Biochemist: The target is the Bacterial surface antigen (D15) domain-containing protein from Verrucomicrobiota bacterium, and the binder is a 64-residue minibinder.
Target sequence: MDERFFNGGSTTVRSFGERDLGPHDHRGHPLGGEFYTIFNVEYTFPLYGELQGAVFVDAGNLLPEADNPGLGDMRYGIGAGLRYKLPIGPIRLDYGVNPNPREHEDFGAFHFSFGFAF
Starting binder sequence: NPTVIILKIFLKPLIKQNKGKDPELVQKAEDLLQEVDDDDDDSEEAIDKLIELIIELAIDMASN

Modelled complex:
């Protein structure tokens, strides 16, 4: 229980804000977990000059105990993004939506970042 | 033109995300979006302007 992982965000499940995947306390703070999975599938295609488009599917979970691993409580993200290539790395703008949001979950999230996601 | 369509799909929610920040930038983006829609403009100039505004709005969104 001493090591806590978090999930959700620009490099994990993009339908969630950073660290927002998983359980929260009564004040809305993410509690973390001891086991997680992350799966990402992304297809990029050229649009114009250095601009590329992307579509993606993300999946992942966050479980409380490391000695009870699995694929339970999976959350998903489906979305699209823009990539603008620079010599020092790409600029990324992603919008991911949650296809089946729970009552405490947002419909989707924007992520603006620099560099490769993974 | 799929490039213009995709750029507009990103531009619209970026404008909404930034409504309370830089009103001059937001107005500029709304004016361009309206002009592109009205003229059905898919020129390289329109694409370049759309890209520029998306980058500026994304930077504004990321800063506080």
């Amino acid at each position: 229980m001493d090591e806590r992982f978090f999930n959700g965000g620009s490099t994990t499940v993009r339908s969630f804000g950073e660290r927002d995947l998983g359980p929260h306390d009564h004040r809305g703070h993410p509690l973390g977990g001891e086991f997680y999975t992350i799966f990402n599938v992304e297809y990029t295609f050229p649009l114009y000059g250095e601009l590329q488009g992307a579509v993606f599917v993300d999946a992942g979970n966050l479980l409380p105990e490391a000695d009870n691993p699995g694929l339970g409580d999976m959350r998903y993200g489906i979305g699209a993004g823009l990539r603008y290539k620079l010599p020092i790395g790409p600029i990324r703008l992603d919008y991911g939506v949650n296809p089946n949001p729970r009552e405490h979950e947002d419909f989707g999230a924007f992520h603006f970042s620099f560099g490769f996601a993974f | 033109n799929p490039t213009v369509i995709i750029l507009k799909i990103f531009l619209k929610p970026l404008i909404k995300q930034n409504k309370g920040k830089d009103p001059e930038l937001v107005q500029k983006a709304e004016d361009l979006l309206q002009e592109v829609d009205d003229d059905d403009d898919d020129s390289e100039e329109a694409i370049d302007k759309l890209i520029e505004l998306i980058i500026e709005l994304a930077i504004d969104m990321a800063s506080n």
Every structure and every binding outcome here is computed, not measured, so each effect is a prediction. The first mutant has glutamine in place of Phe10, in helix 1. How does it fare?

Structural biologist: It ranks worse than the template, which is still the starting design. Phe10 lies against the target's Ala80, Gly81, Leu82 and Leu93. With Gln10 the model settles on no dependable pose, so its new contacts can't be read. A likely reason is that a polar amide suits this greasy patch poorly.

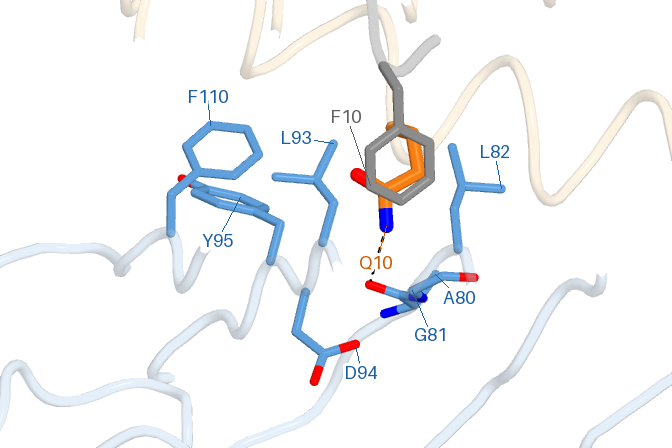
Glutamine (orange) in place of Phe10 (gray), with target residues including Ala80, Gly81, Leu82 and Leu93 in blue. Here and below, any dashes link polar atoms that lie close in one sampled model; the discussion ignores those that don't recur across predictions.

Biochemist: Next, serine in place of the same Phe10.

Structural biologist: This change is predicted to be deleterious, and the template stays. The same four target residues lose their aromatic partner, and again the modelled placement is too uncertain to show what replaces it. Serine is both small and polar, so it probably can't cover the hydrophobic surface that phenylalanine covers.

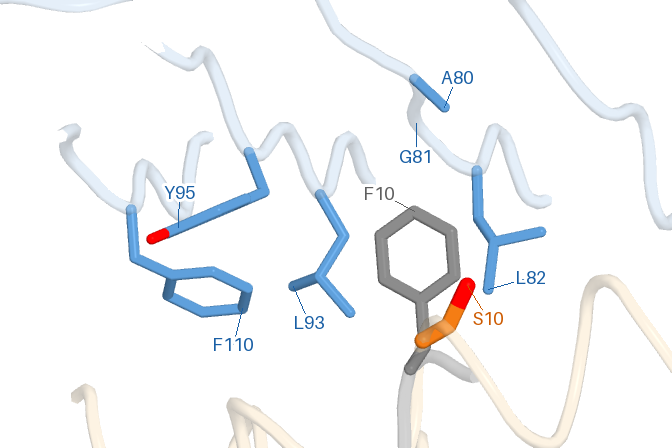
Serine in place of Phe10, near the target's Ala80, Gly81, Leu82 and Leu93.

Biochemist: Now two changes together: histidine in place of Thr3, in helix 1, and leucine in place of Ile51, in helix 3.

Structural biologist: The pair is less likely to bind, by the model, so neither change is kept. In the template, the side chain of Thr3 hydrogen-bonds to the backbone of the target's Leu47, while Ile51 rests against Tyr48, Leu51 and Tyr84. The mutant's interface isn't predicted confidently, and nothing separates the two effects. Histidine's larger side chain may disturb the threonine's hydrogen bond, but that is only a possibility.

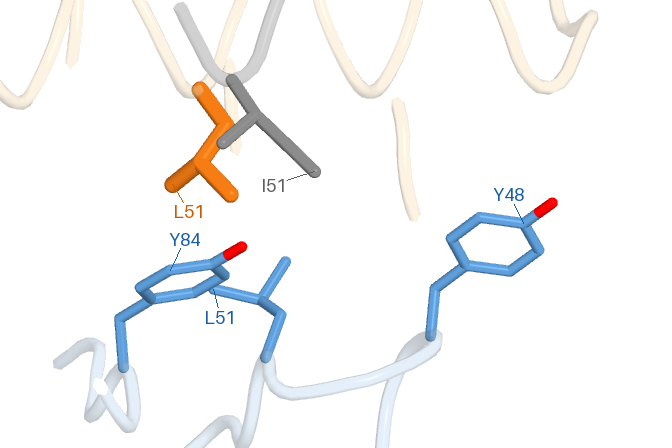
Leucine in place of Ile51, with the target's Tyr48, Leu51 and Tyr84.

Biochemist: What about leucine in place of Ala58, in helix 3?

Structural biologist: It is inferior to the template by the score. Ala58 sits against the target's Phe112, and no reliable position emerges for Leu58. Since this is a single change, the loss belongs to it; the bulkier side chain may simply not fit between helix and target.

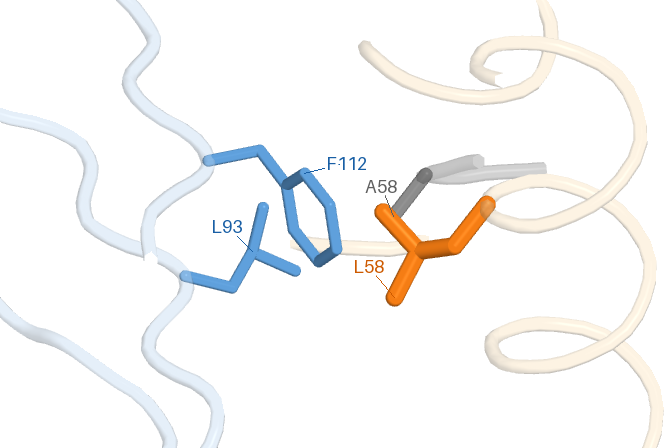
Leucine in place of Ala58, with the target's Leu93 and Phe112.

Biochemist: Back to helix 1, with leucine in place of Phe10.

Structural biologist: That mutant is predicted to destabilize the complex, and Phe10 remains. Leucine is hydrophobic, so polarity can't be the problem here. It is smaller than phenylalanine and has no aromatic ring, which may leave Ala80, Gly81, Leu82 and Leu93 less well covered. The modelled pose is too unsure to confirm this.

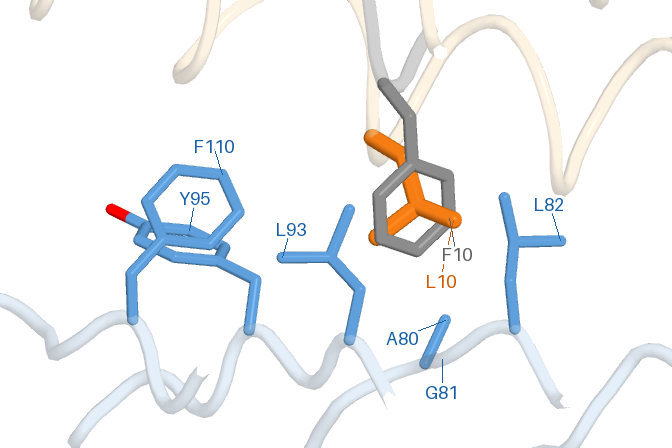
Leucine in place of Phe10, near the target's Ala80, Gly81, Leu82 and Leu93.

Biochemist: And histidine in place of Phe10, combined with glutamine in place of Leu14, also in helix 1?

Structural biologist: The double mutant ranks worse, and the template is unchanged. Phe10 has its broad contact with the target, whereas Leu14 only grazes Leu93 and Phe110. No trustworthy contacts can be read for either newcomer. Both changes add polarity to a hydrophobic area, a plausible cause, though their shares can't be divided.

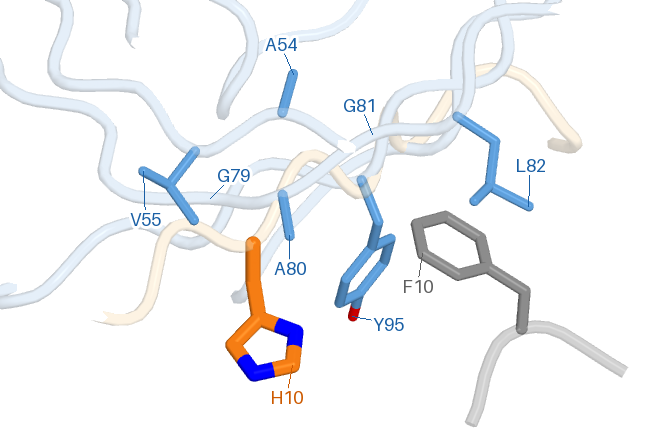
Histidine in place of Phe10, laid onto the earlier design's pose, near the target's Ala80, Gly81 and Leu82.

Biochemist: The next mutant has isoleucine in place of Leu14 and tyrosine in place of the binder's Asp48, in helix 3.

Structural biologist: Together they are predicted to be deleterious. The binder's Asp48 hydrogen-bonds with the target's Tyr48, and Leu14 has its light touch on Leu93 and Phe110. The new arrangement is not modelled with confidence. Replacing a small acid with a bulky, uncharged ring may cost that hydrogen bond, but the Leu14 change could contribute too.

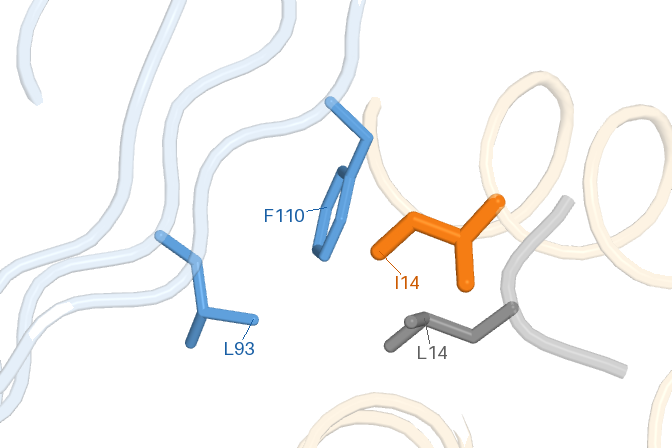
Isoleucine in place of Leu14, with the target's Leu93 and Phe110.

Biochemist: Then tyrosine in place of Gln17, in helix 1, with valine in place of Ile47, in helix 3.

Structural biologist: The pair is predicted to be neutral, and the template is kept. Gln17 has only a marginal contact with the target's Phe110, and Ile47 sits against Tyr48. Valine is a modest trim of isoleucine, which may be why little changes, but the pose is too uncertain to check.

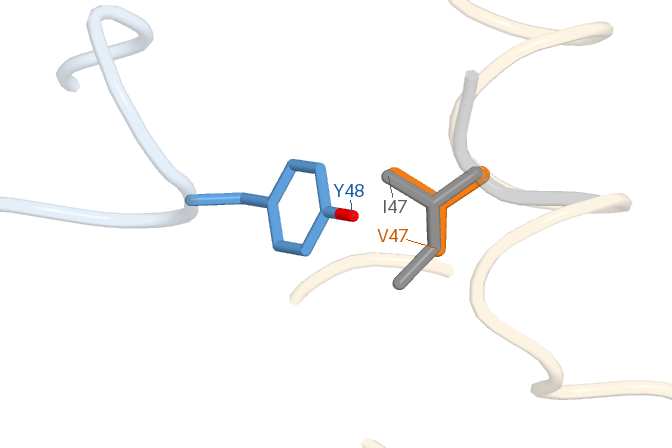
Valine in place of Ile47, with the target's Tyr48.

Biochemist: Position 58 again, now with serine in place of Ala58.

Structural biologist: This one is predicted to be beneficial, and Ser58 enters the template. Serine keeps the contact with the target's Phe112, and Gln17 now rests more firmly on Phe110. Serine is nearly as small as alanine, so it probably fits where leucine did not. Why it should surpass alanine is not clear from the contacts.

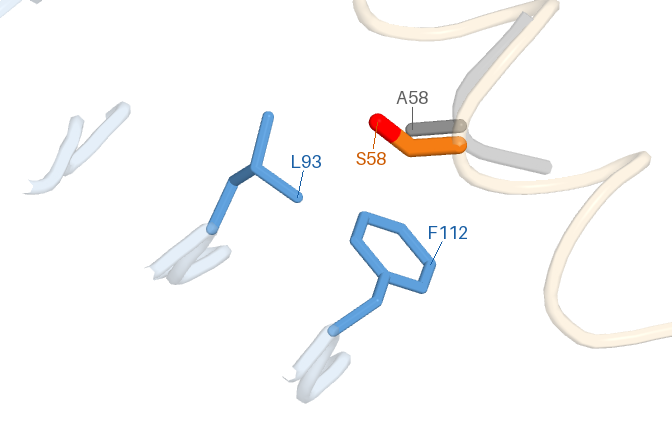
Serine in place of Ala58, with the target's Leu93 and Phe112.

Biochemist: On that template, glycine in place of Pro13 and glutamate in place of Gln17, both in helix 1.

Structural biologist: The double mutant ranks better, so both changes are carried forward. Pro13's contact with the target's Phe110 shrinks to a light touch with Gly13, while Glu17 still lies against Phe110. In helix 3, Ile55 gains a contact with Ile91. The contacts don't tell us which change brings the improvement.

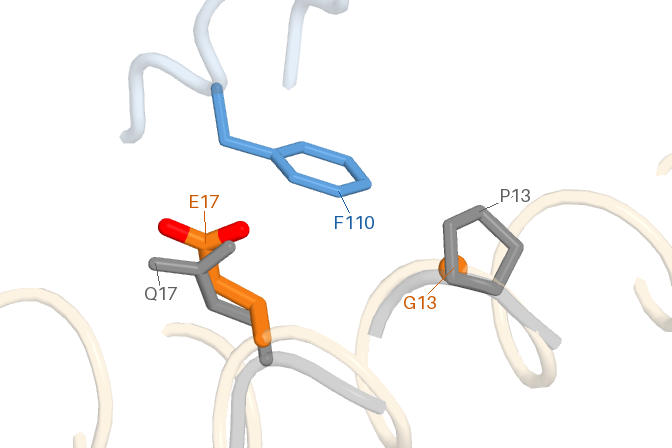
Glutamate in place of Gln17 and glycine in place of Pro13, with the target's Phe110.

Biochemist: Now three at once: aspartate in place of Ile5, in helix 1, with valine in place of Ile54 and glycine in place of Ser58, both in helix 3.

Structural biologist: The trio is superior by the score and becomes the template. Position 5 has no steady target contact before or after, so a charge there probably costs little at the interface. Val54 touches Leu82 and Leu93 only lightly, where Ile54 sat firmly on Leu82, and Gly58 just brushes Phe112. Elsewhere, Ile55 gains Tyr84 and Met61 gains Phe112, while Leu14 loses Phe110. The benefit belongs to the set, not to any one member.

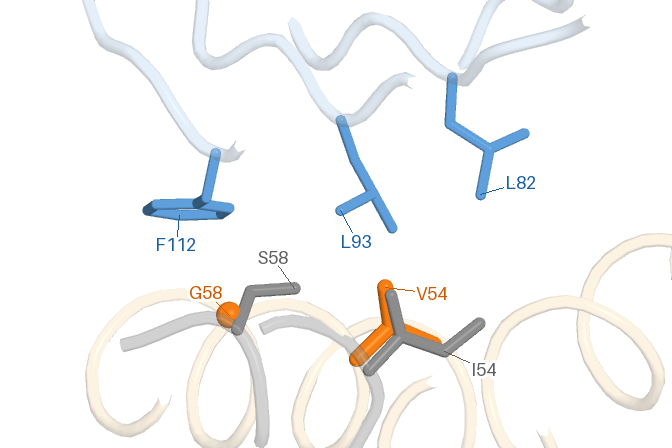
Valine in place of Ile54 and glycine in place of Ser58, with the target's Leu82, Leu93 and Phe112.

Biochemist: Next, valine in place of Leu14, in helix 1, and leucine in place of Ile59, in helix 3.

Structural biologist: This pair ranks far worse, and the template holds. Leu14 rests on the target's Leu93 and Ile59 on Phe112; the mutant has no dependable pose to compare. All four side chains are hydrophobic, so the fit of their shapes may be what matters, but the two changes can't be told apart.

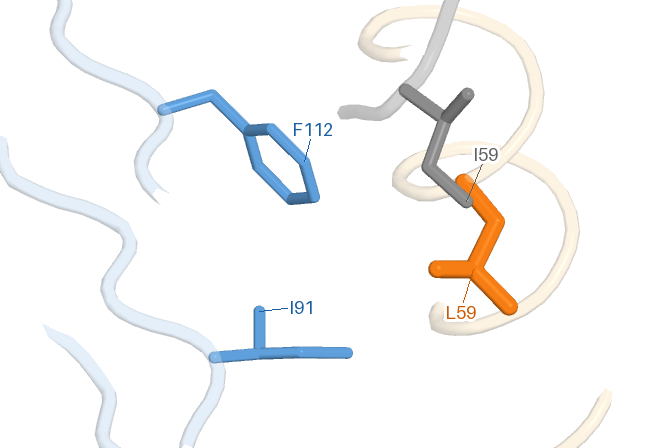
Leucine in place of Ile59, with the target's Ile91 and Phe112.

Biochemist: How about alanine in place of Glu17 and glutamine in place of Glu44, in helix 3?

Structural biologist: The mutant is less likely to bind, by the model, so both glutamates stay. Ala17 scarcely meets the target's Phe110, although Leu14 picks up a contact there. Gln44 keeps its place against Tyr48. Each change removes a negative charge, which may matter more than the contacts suggest.

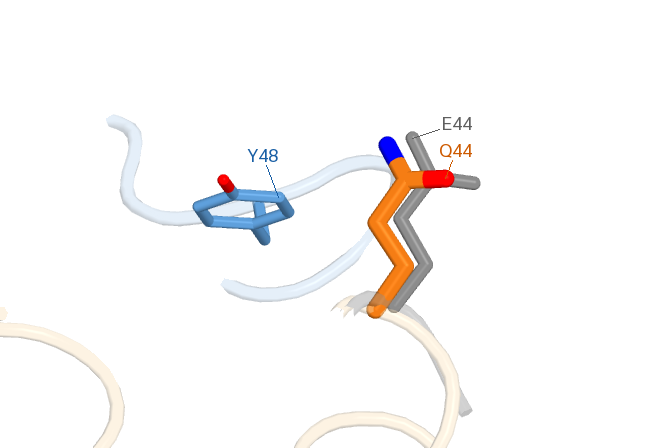
Glutamine in place of Glu44, with the target's Tyr48.

Biochemist: Leucine in place of Glu17, on its own?

Structural biologist: It is predicted to destabilize the complex by a large margin, and Glu17 is retained. Leu17 still lies against the target's Phe110, so a lost contact doesn't explain the drop. What disappears is the charged, polar end of the side chain, and that may be the cause.

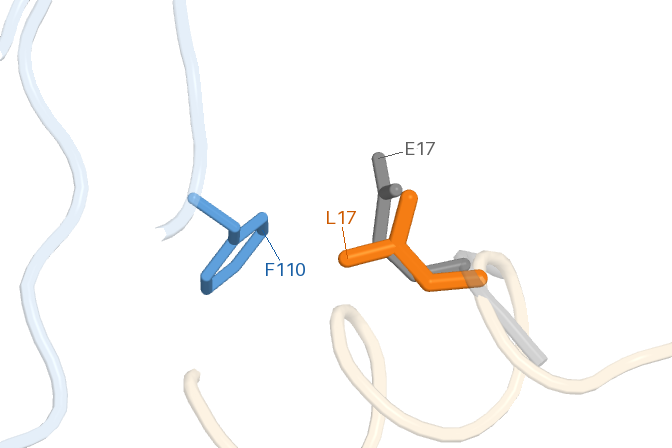
Leucine in place of Glu17, with the target's Phe110.

Biochemist: Then serine in place of Asn1, in the loop before helix 1, with aspartate in place of Glu44.

Structural biologist: The pair is predicted to stabilize the complex, and both changes join the template. Position 1 has no steady target contact in either version. Asp44 keeps the contact with the target's Tyr48, and Ile51 now meets Tyr48 as well. Aspartate preserves the negative charge in a shorter side chain, which may suit this spot, though Ser1 could also play a part.

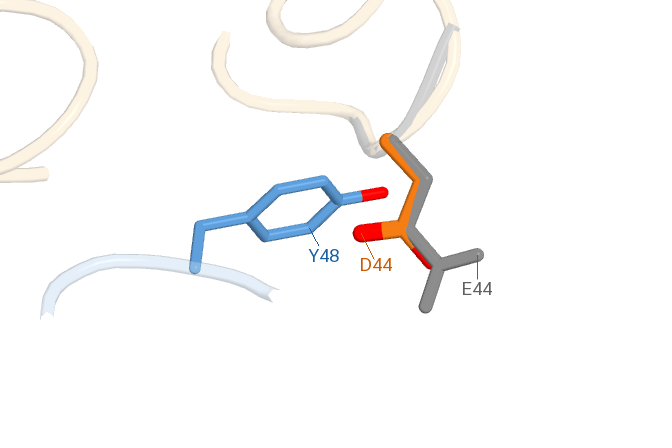
Aspartate in place of Glu44, with the target's Tyr48.

Biochemist: And aspartate in place of Glu17, together with valine in place of Ile55, in helix 3?

Structural biologist: That double mutant is far inferior by the score, and the template stands. Asp17 remains against the target's Phe110, but Val55 trades Ile55's contact with Tyr84 for faint touches on Ile91 and Phe112. The smaller valine may fill the space less well, although the shortened acid could also be to blame.

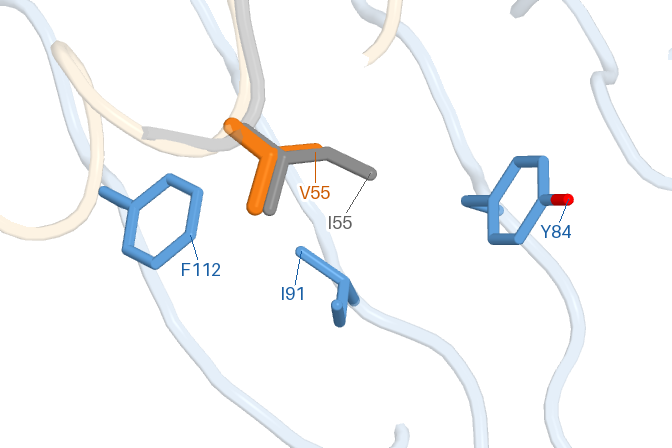
Valine in place of Ile55, with the target's Tyr84, Ile91 and Phe112.

Biochemist: Which design ranks best overall, and what does it carry?

Structural biologist: The mutant with Ser1 and Asp44 ranks best. It also carries Asp5, Gly13, Glu17, Val54 and Gly58, and it is predicted to be far more likely to bind than the starting design.
Best-ranked binder sequence: SPTVDILKIFLKGLIKENKGKDPELVQKAEDLLQEVDDDDDDSDEAIDKLIELVIELGIDMASN

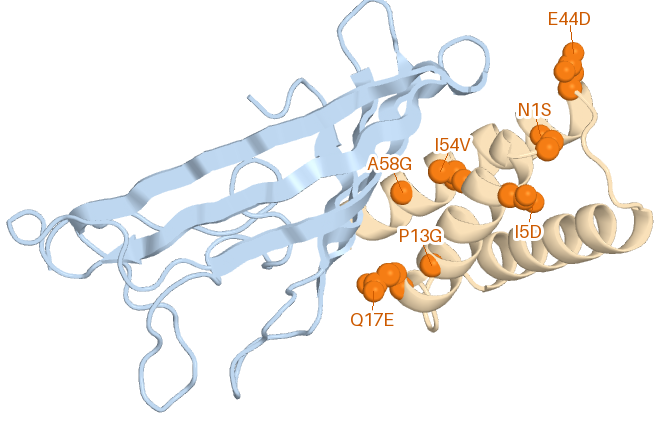
The whole complex, target pale blue and binder pale orange, with the side chains that differ from the start as orange spheres.

Biochemist: So what does this target want from a binder?

Structural biologist: The predictions favor a hydrophobic face built from two helices. Phe10 is its clearest anchor, covering Ala80, Gly81, Leu82, Leu93 and now Phe110. Glutamine, serine and leucine each rank worse there, as does histidine alongside a second change, so a large, greasy aromatic is favored.

In helix 3, Ile51 and Ile55 meet Tyr84, and Ile59 meets Phe112. Keeping isoleucine at all three is the safer choice, as is leucine at position 14, but their replacements were tried only in combinations. Thr3, which hydrogen-bonds to Leu47's backbone, carries the same doubt.

Position 58, facing Phe112, favors something small: serine outranks alanine, glycine does well within a set, and leucine does poorly.

Beside Phe110, position 17 favors glutamate. Leucine alone is strongly disfavored, while alanine and aspartate fall short in pairs. An acid also looks suitable at position 44, near the target's Tyr48, with aspartate in the best design.

What to avoid, then, is polarity or lost bulk at Phe10, extra bulk at position 58, and a greasy side chain at Glu17, even one that keeps its contact.